# Mutating a nanobody against an FHA domain

The target is an FHA domain-containing protein from Pseudomonadota. The site is a patch of β-strands and neighbouring loops, and the binder is a 126-residue nanobody. All structures and binding outcomes here are computer predictions, not measurements.

Target sequence: MIKLKHIINGAVVSEIAMTEGDFSIGRNHGNSLQLSGGDVSGKHAVLEVVPNSFLPEQLEITIRDLESTNGTYVNNLLVKEKQIEHGDVIRICSYVYRVFDDQSNVGTQTAYFPQ

Starting nanobody: QVQLQESGGGLVQAGGSLRLSCAASGNISSFFTVGWYRQAPGKERELVASIPLGGGRVYADSVKGRFTISRDNAKNTVYLQMNSLKPEDTAVYYCAAEVDLSGGGYYNYDNMENYWGQGTQVTVSS

Structure prediction before any mutation:
Amino acid sequence: MIKLKHIINGAVVSEIAMTEGDFSIGRNHGNSLQLSGGDVSGKHAVLEVVPNSFLPEQLEITIRDLESTNGTYVNNLLVKEKQIEHGDVIRICSYVYRVFDDQSNVGTQTAYFPQ
Amino acid sequence: QVQLQESGGGLVQAGGSLRLSCAASGNISSFFTVGWYRQAPGKERELVASIPLGGGRVYADSVKGRFTISRDNAKNTVYLQMNSLKPEDTAVYYCAAEVDLSGGGYYNYDNMENYWGQGTQVTVSS
């Protein structure tokens, strides 16, 4: 299971589970993930989710920038296209998503809440 | 370095309004996202609303249409206007701010530090 964890102020505030198919991101109403804000392009990026060629029950994700005005960033680097891995941080303008993949053999991460 | 001070909490009747303020000490021209969070007794802390330096605000579903977040960058202050308050809104409210440690003026997740206020109590009586 691959999830996008929305991060605000260092906290996970919501999650999106990835399923096979195209998952579009942008300001327009027709996107799978609609992001508000004039700095987000109407059709900004797409996550292409396909079965792994060796383990078809597992998914692979590629993010592709759709010629956005302000760019799509993965791990602080501007990208046109990149295969997404566990732990990657996707940023579109002010929106930050961390990629979590249950199949990565990384230990369970616990959300931190400041006391 | 950076200190956040919440104010405006208190006791209010159901249906009433309060405005919370989060004022920052120091130079906050490099603040990116500021958020309001709340924690009720026995519950986990949750996002109420967030406002980036520029762009789209985010609201929890439970407060959409009733709460409005805004920022006045000239006064280094973020506000949460809370209308149509319900007993379920009773909680300690915290503000948090994302500060750019690099000073470069562009977002780099690895260089952002988050600061939290001490919280202000909001109590809504039925």

Numbering is sequential along each chain, not by an antibody scheme. At the start, binder T33, Y37, A96 and N114 surround target N9, while CDR3 also reaches target N76, R91 and V96. Each design mutates the reference, the best nanobody so far, and is compared with it.

## Design 1: R57W/Y107Q

What happens with tryptophan in CDR2 and glutamine in CDR3?

Prediction: R57W/Y107Q scores far below the reference. Binder R57 only grazes target S36, while binder Y107 lies against target R91 and V96. The mutant cannot be placed reliably. Tryptophan's bulk or glutamine's polarity may be responsible, but the two are not separated.

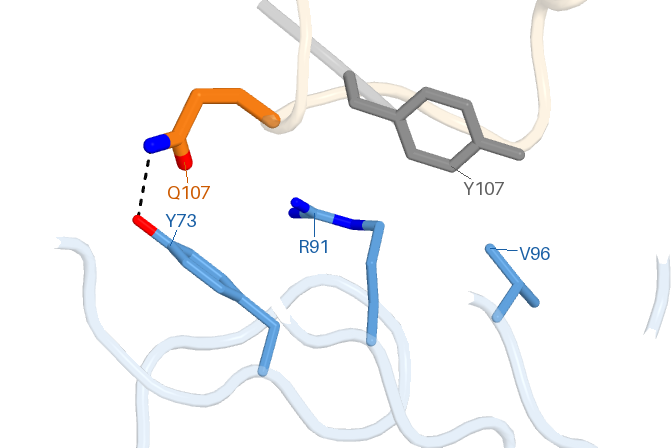
Y107Q beside target Y73, R91 and V96, with the old side chain gray, the new one orange and target residues blue. Throughout, dashed lines are the polar contacts of just the one model drawn; a bond that most other predictions lack is treated as absent in the text.

## Design 2: T33R/A96P

How do arginine in CDR1 and proline at the base of CDR3 fare?

Prediction: With T33R/A96P, computed binding goes down sharply. Both original residues meet target N9, T33 through a backbone hydrogen bond and A96 through packing. No dependable binding mode remains, perhaps because arginine crowds this region or proline distorts the backbone.

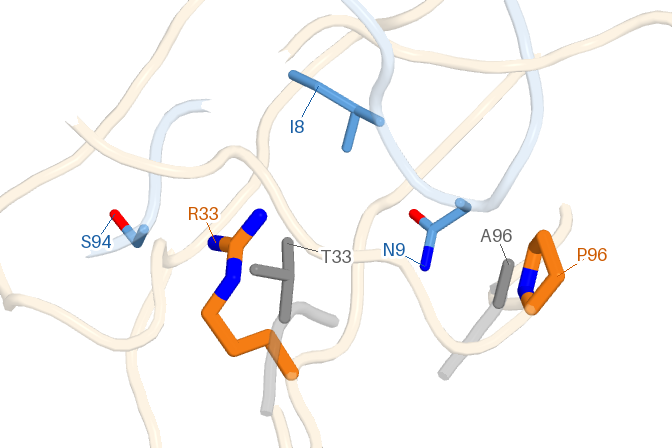
T33R/A96P overlaid on the reference pose, with target I8, N9 and S94.

## Design 3: Y109L/D110G

What if two CDR3 neighbours become smaller?

Prediction: Y109L/D110G underperforms badly in silico. Binder Y109 rests against target I7, V89 and V96, and both its backbone and binder D110 hydrogen-bond to target N76. The mutant's placement is uncertain. Losing the ring or loosening the loop with glycine could each disturb these contacts.

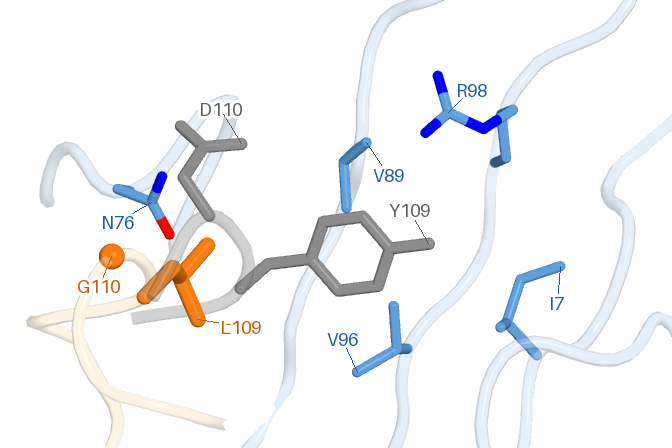
Y109L/D110G overlaid on the reference pose, with target I7, N76, V89, V96 and R98.

## Design 4: P52F/Y107M

What follows when CDR2 gains an aromatic ring and CDR3 trades one for methionine?

Prediction: P52F/Y107M is predicted to stabilize the complex and becomes the reference. Where binder P52 touches target S94, F52 also reaches I8 and Y95. M107 has no consistent contact here, giving up tyrosine's packing against target R91 and V96.

The nanobody also shifts. Its F32 now meets target S94, T33 meets target I8, and the A97 backbone hydrogen-bonds to target N9. The T33 bond to N9 is lost, as is packing by binder S50 and A96. Phenylalanine covering a hydrophobic patch plausibly explains the gain, though neither mutation is tested alone.

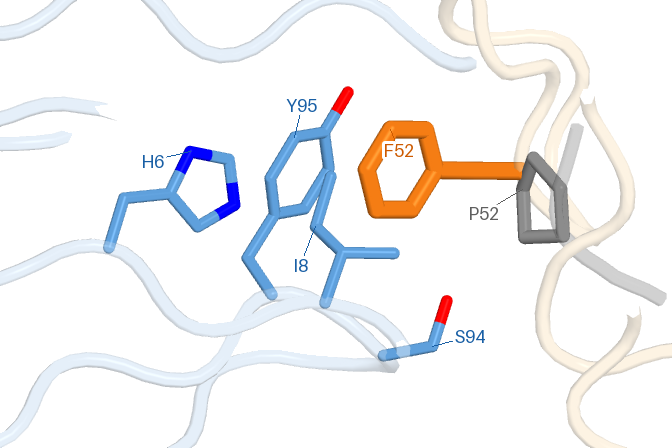
P52F with target H6, I8, S94 and Y95.

## Design 5: D110E/N111G

Does a longer acid followed by glycine in CDR3 matter?

Prediction: D110E/N111G scores about level with the reference and is not kept. Either acid at binder position 110 leans on target N76, and neither residue at 111 holds a contact, consistent with the unchanged outcome.

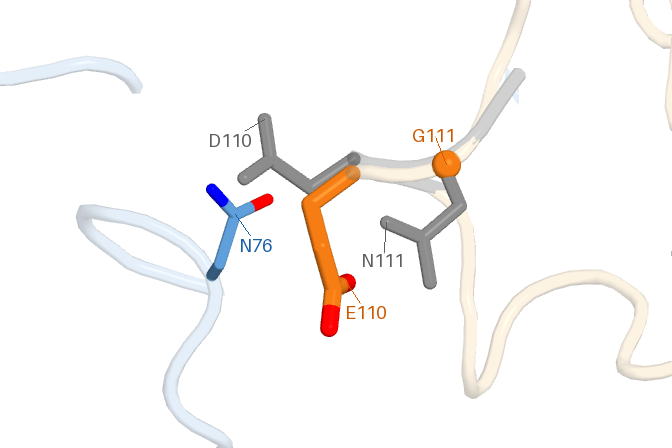
D110E/N111G with target N76.

## Design 6: R57L/D110E

What if that glutamate is paired with leucine in CDR2?

Prediction: R57L/D110E leaves computed binding essentially unchanged, and the reference stays. L57 retains arginine's backbone hydrogen bond to target S36. E110 loses steady contact with target N76, suggesting that this packing contributes little.

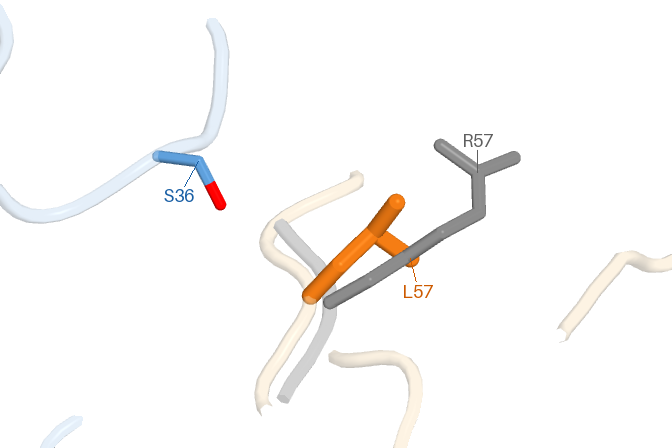
R57L with target S36.

## Design 7: R57L/N111G

And if the leucine accompanies the glycine?

Prediction: R57L/N111G roughly matches the reference in silico and is set aside. The backbone bond to target S36 persists, and binder position 111 still has no stable partner. Binder A96 regains packing against target N9, without evident benefit.

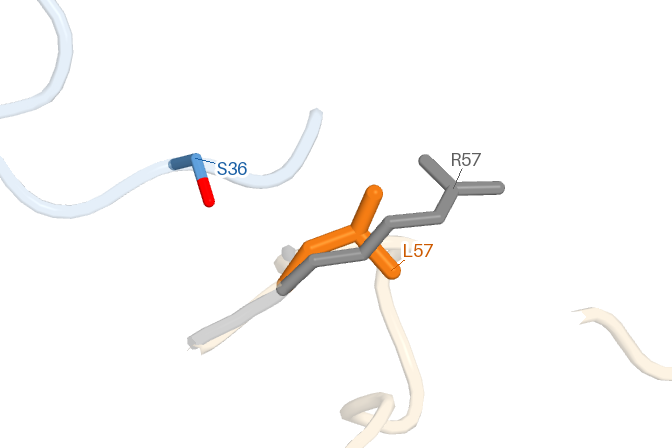
R57L beside target S36.

## Design 8: R57L

What does the leucine do alone?

Prediction: R57L scores about the same as the reference, which stands. The hydrogen bond to target S36 uses the binder's backbone, which probably explains why a charged and a hydrophobic side chain serve equally.

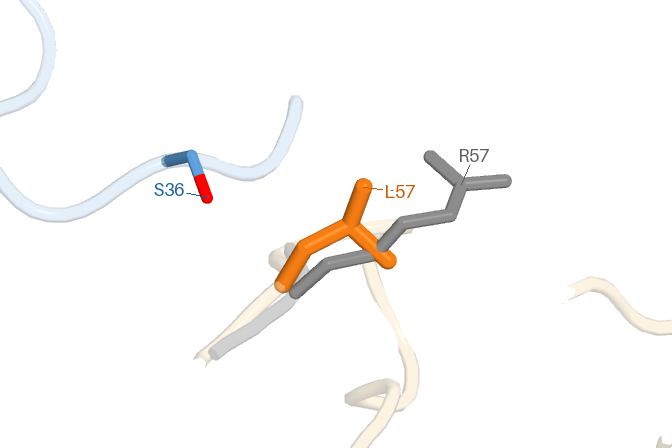
The R57L mutation near target S36.

## Design 9: T33L/S50T

How do modestly larger side chains in CDR1 and CDR2 fare?

Prediction: T33L/S50T is predicted to destabilize the complex severely. Binder T33 sits against target I8, which binder S50 just brushes. The mutant finds no convincing fit. Space around I8 may be tight, though either mutation could be the cause.

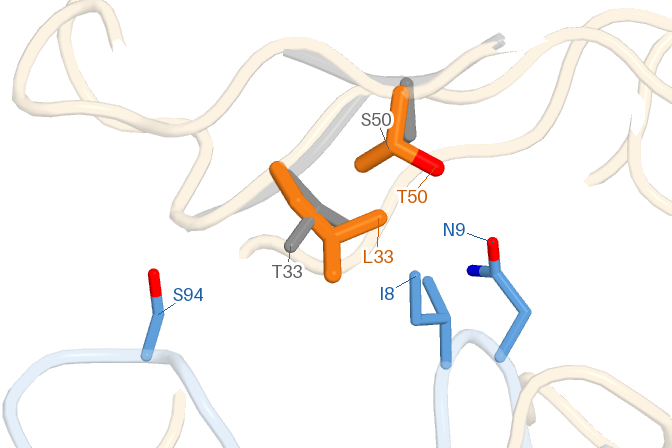
T33L/S50T overlaid on the reference pose, with target I8, N9 and S94.

## Design 10: L53I/G56A

What about two conservative mutations within CDR2?

Prediction: Computed binding goes down steeply with L53I/G56A. Binder L53 skims target S94, and binder G56 lightly contacts target S36, G37 and Y95. These faint contacts do not explain why the mutant lacks a reliable pose. The loop may need glycine's backbone freedom or tolerate isoleucine's β-branching poorly.

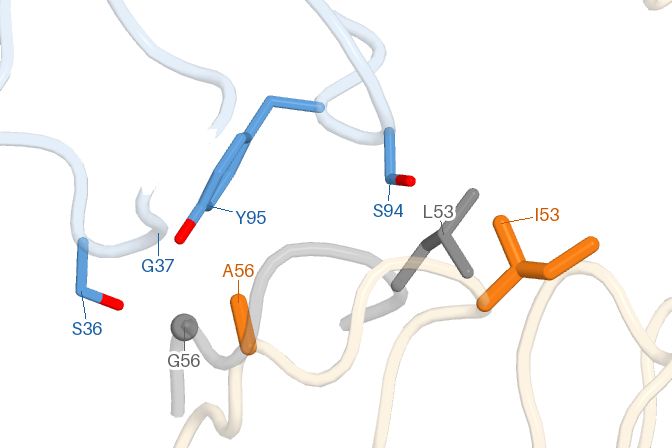
L53I/G56A with target S36, G37, S94 and Y95.

## Design 11: E113K

What does reversing a charge in CDR3 do?

Prediction: E113K outperforms the reference in silico and is carried forward. Neither glutamate nor lysine touches the target consistently, so contacts do not explain the gain. The target sequence has more acidic than basic residues, making longer-range attraction one possibility.

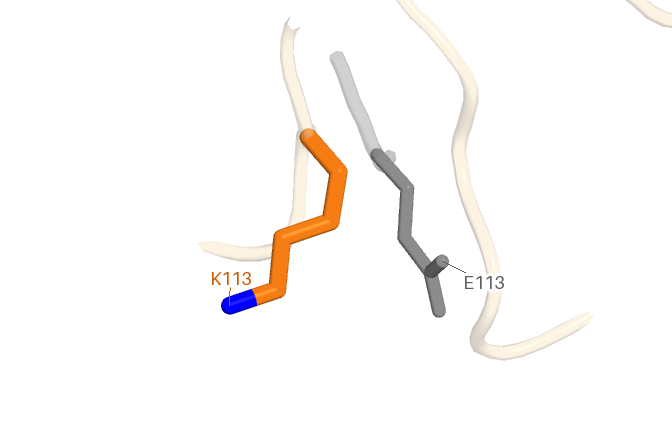
E113K, with no target residue close enough to draw.

## Design 12: A96Q

How does glutamine fare at the base of CDR3?

Prediction: A96Q scores far below the reference. Binder A96 makes only glancing contact with target N9, yet the mutant has no trustworthy placement. Although glutamine can hydrogen-bond to asparagine, there is probably too little room for it here.

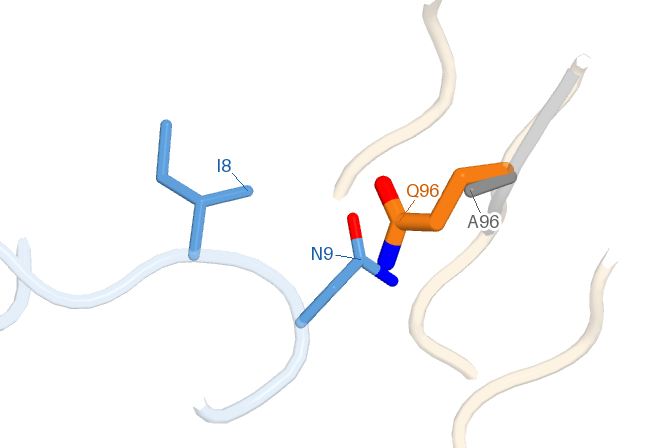
A96Q overlaid on the reference pose, with target I8 and N9.

## Design 13: F32K/A96P

What happens when lysine in CDR1 joins proline in CDR3?

Prediction: F32K/A96P underperforms by a wide margin in silico. Binder F32 covers target R91, S94 and V96 and hydrogen-bonds to S94 through its backbone, while binder A96 borders target N9. No clear binding mode emerges. Lysine would remove the ring and bring positive charge near R91, but proline, also present in design 2, could account for the drop by itself.

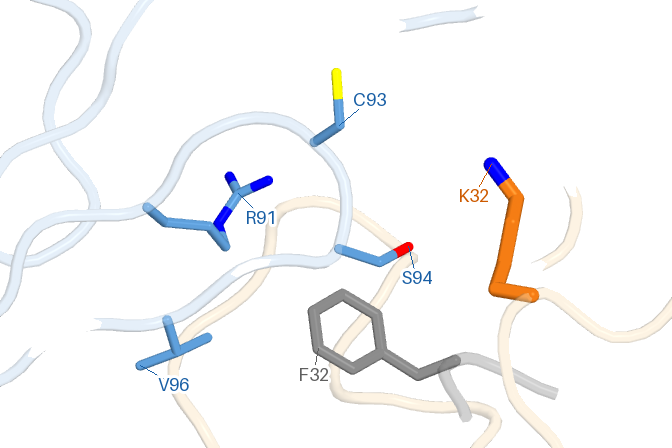
F32K with target R91, C93, S94 and V96.

## Design 14: L53R/R57L

What if leucine and arginine trade places in CDR2?

Prediction: Computed binding goes up with L53R/R57L, which becomes the reference. R53 grazes target S94 just as leucine does, and L57 keeps the backbone bond to target S36, so the contacts offer no explanation. Since R57L alone is neutral on an earlier reference, L53R is the likelier contributor, perhaps by positioning positive charge more favorably.

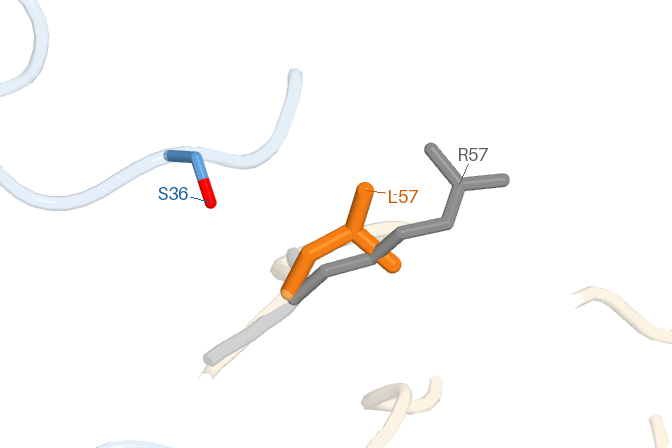
R57L next to target S36.

## Design 15: G54D/M107Y

What comes of adding aspartate to CDR2 while restoring tyrosine in CDR3?

Prediction: G54D/M107Y is predicted to destabilize the complex greatly. D54 keeps glycine's backbone-to-backbone hydrogen bond with target G38, adds packing against target G37 and D39, and bonds to the D39 backbone. However, it also places two negative charges close together.

Y107 reaches target R91 and V96, whereas M107 in this reference meets only R91. Binder V58 gains contact with target H6 and I8. Meanwhile, binder F32 loses its R91 packing and S94 bond, and binder Y109 loses its bond to target N76. Repulsion from D39 and these losses may outweigh the new contacts, though neither mutation is isolated.

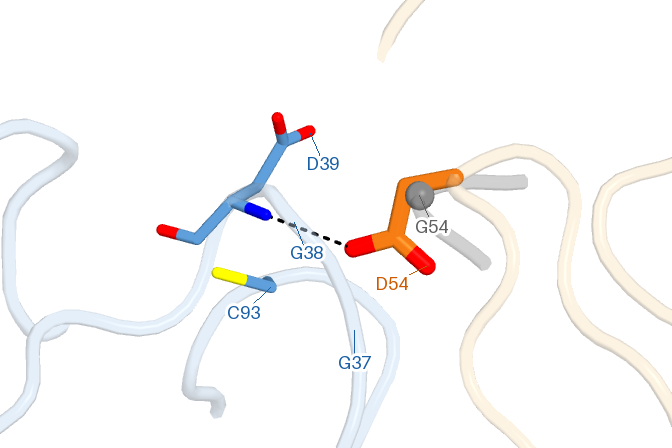
G54D with target G37, G38, D39 and C93.

## Design 16: A96Y

How does an aromatic ring fare at the base of CDR3?

Prediction: A96Y sends computed binding far down. Alanine's light touch on target N9 gives way to a complex that cannot be modelled with confidence. Together with A96Q, this suggests that binder position 96 needs a small side chain.

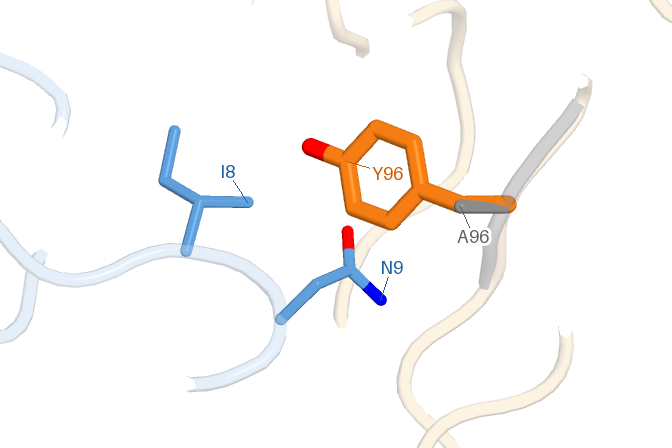
A96Y overlaid on the reference pose, with target I8 and N9.

## The final nanobody: P52F/L53R/R57L/Y107M/E113K

Design 14 is the best overall. Its computed binding is far above that of the starting nanobody, and its interface is predicted with confidence.

Final sequence: QVQLQESGGGLVQAGGSLRLSCAASGNISSFFTVGWYRQAPGKERELVASIFRGGGLVYADSVKGRFTISRDNAKNTVYLQMNSLKPEDTAVYYCAAEVDLSGGGYMNYDNMKNYWGQGTQVTVSS

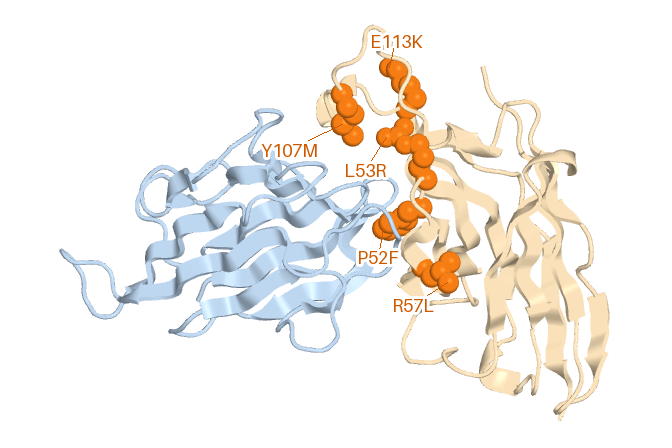
The whole final complex, with the target pale blue, the binder pale orange and side chains that differ from the start as orange spheres.

## What this target wants from a binder

The predictions favor a close polar fit around target N9, with hydrogen bonds from binder Y37, E98, N114 and the A97 backbone. Beside it, they favor aromatic cover: binder F52 over target I8, S94 and Y95, and binder F32 over target R91, S94 and V96. Binder L47 and M107 add packing against target V13 and R91, respectively.

Further hydrogen bonds join binder N108 and the Y109 backbone to target N76, and the backbones of binder G54 and L57 to target G38 and S36. Binder position 57 accepts arginine or leucine, 110 either acid, and 111 asparagine or glycine. Lysine is favored at 113, and probably arginine at 53, without new contacts.

The predictions argue most directly against enlarging binder A96. With less certainty, because the mutations come in pairs, they also favor keeping binder T33 and S50 small, retaining the glycines at 54 and 56 and the rings at 32 and 109, and avoiding like charges beside target D39 and R91.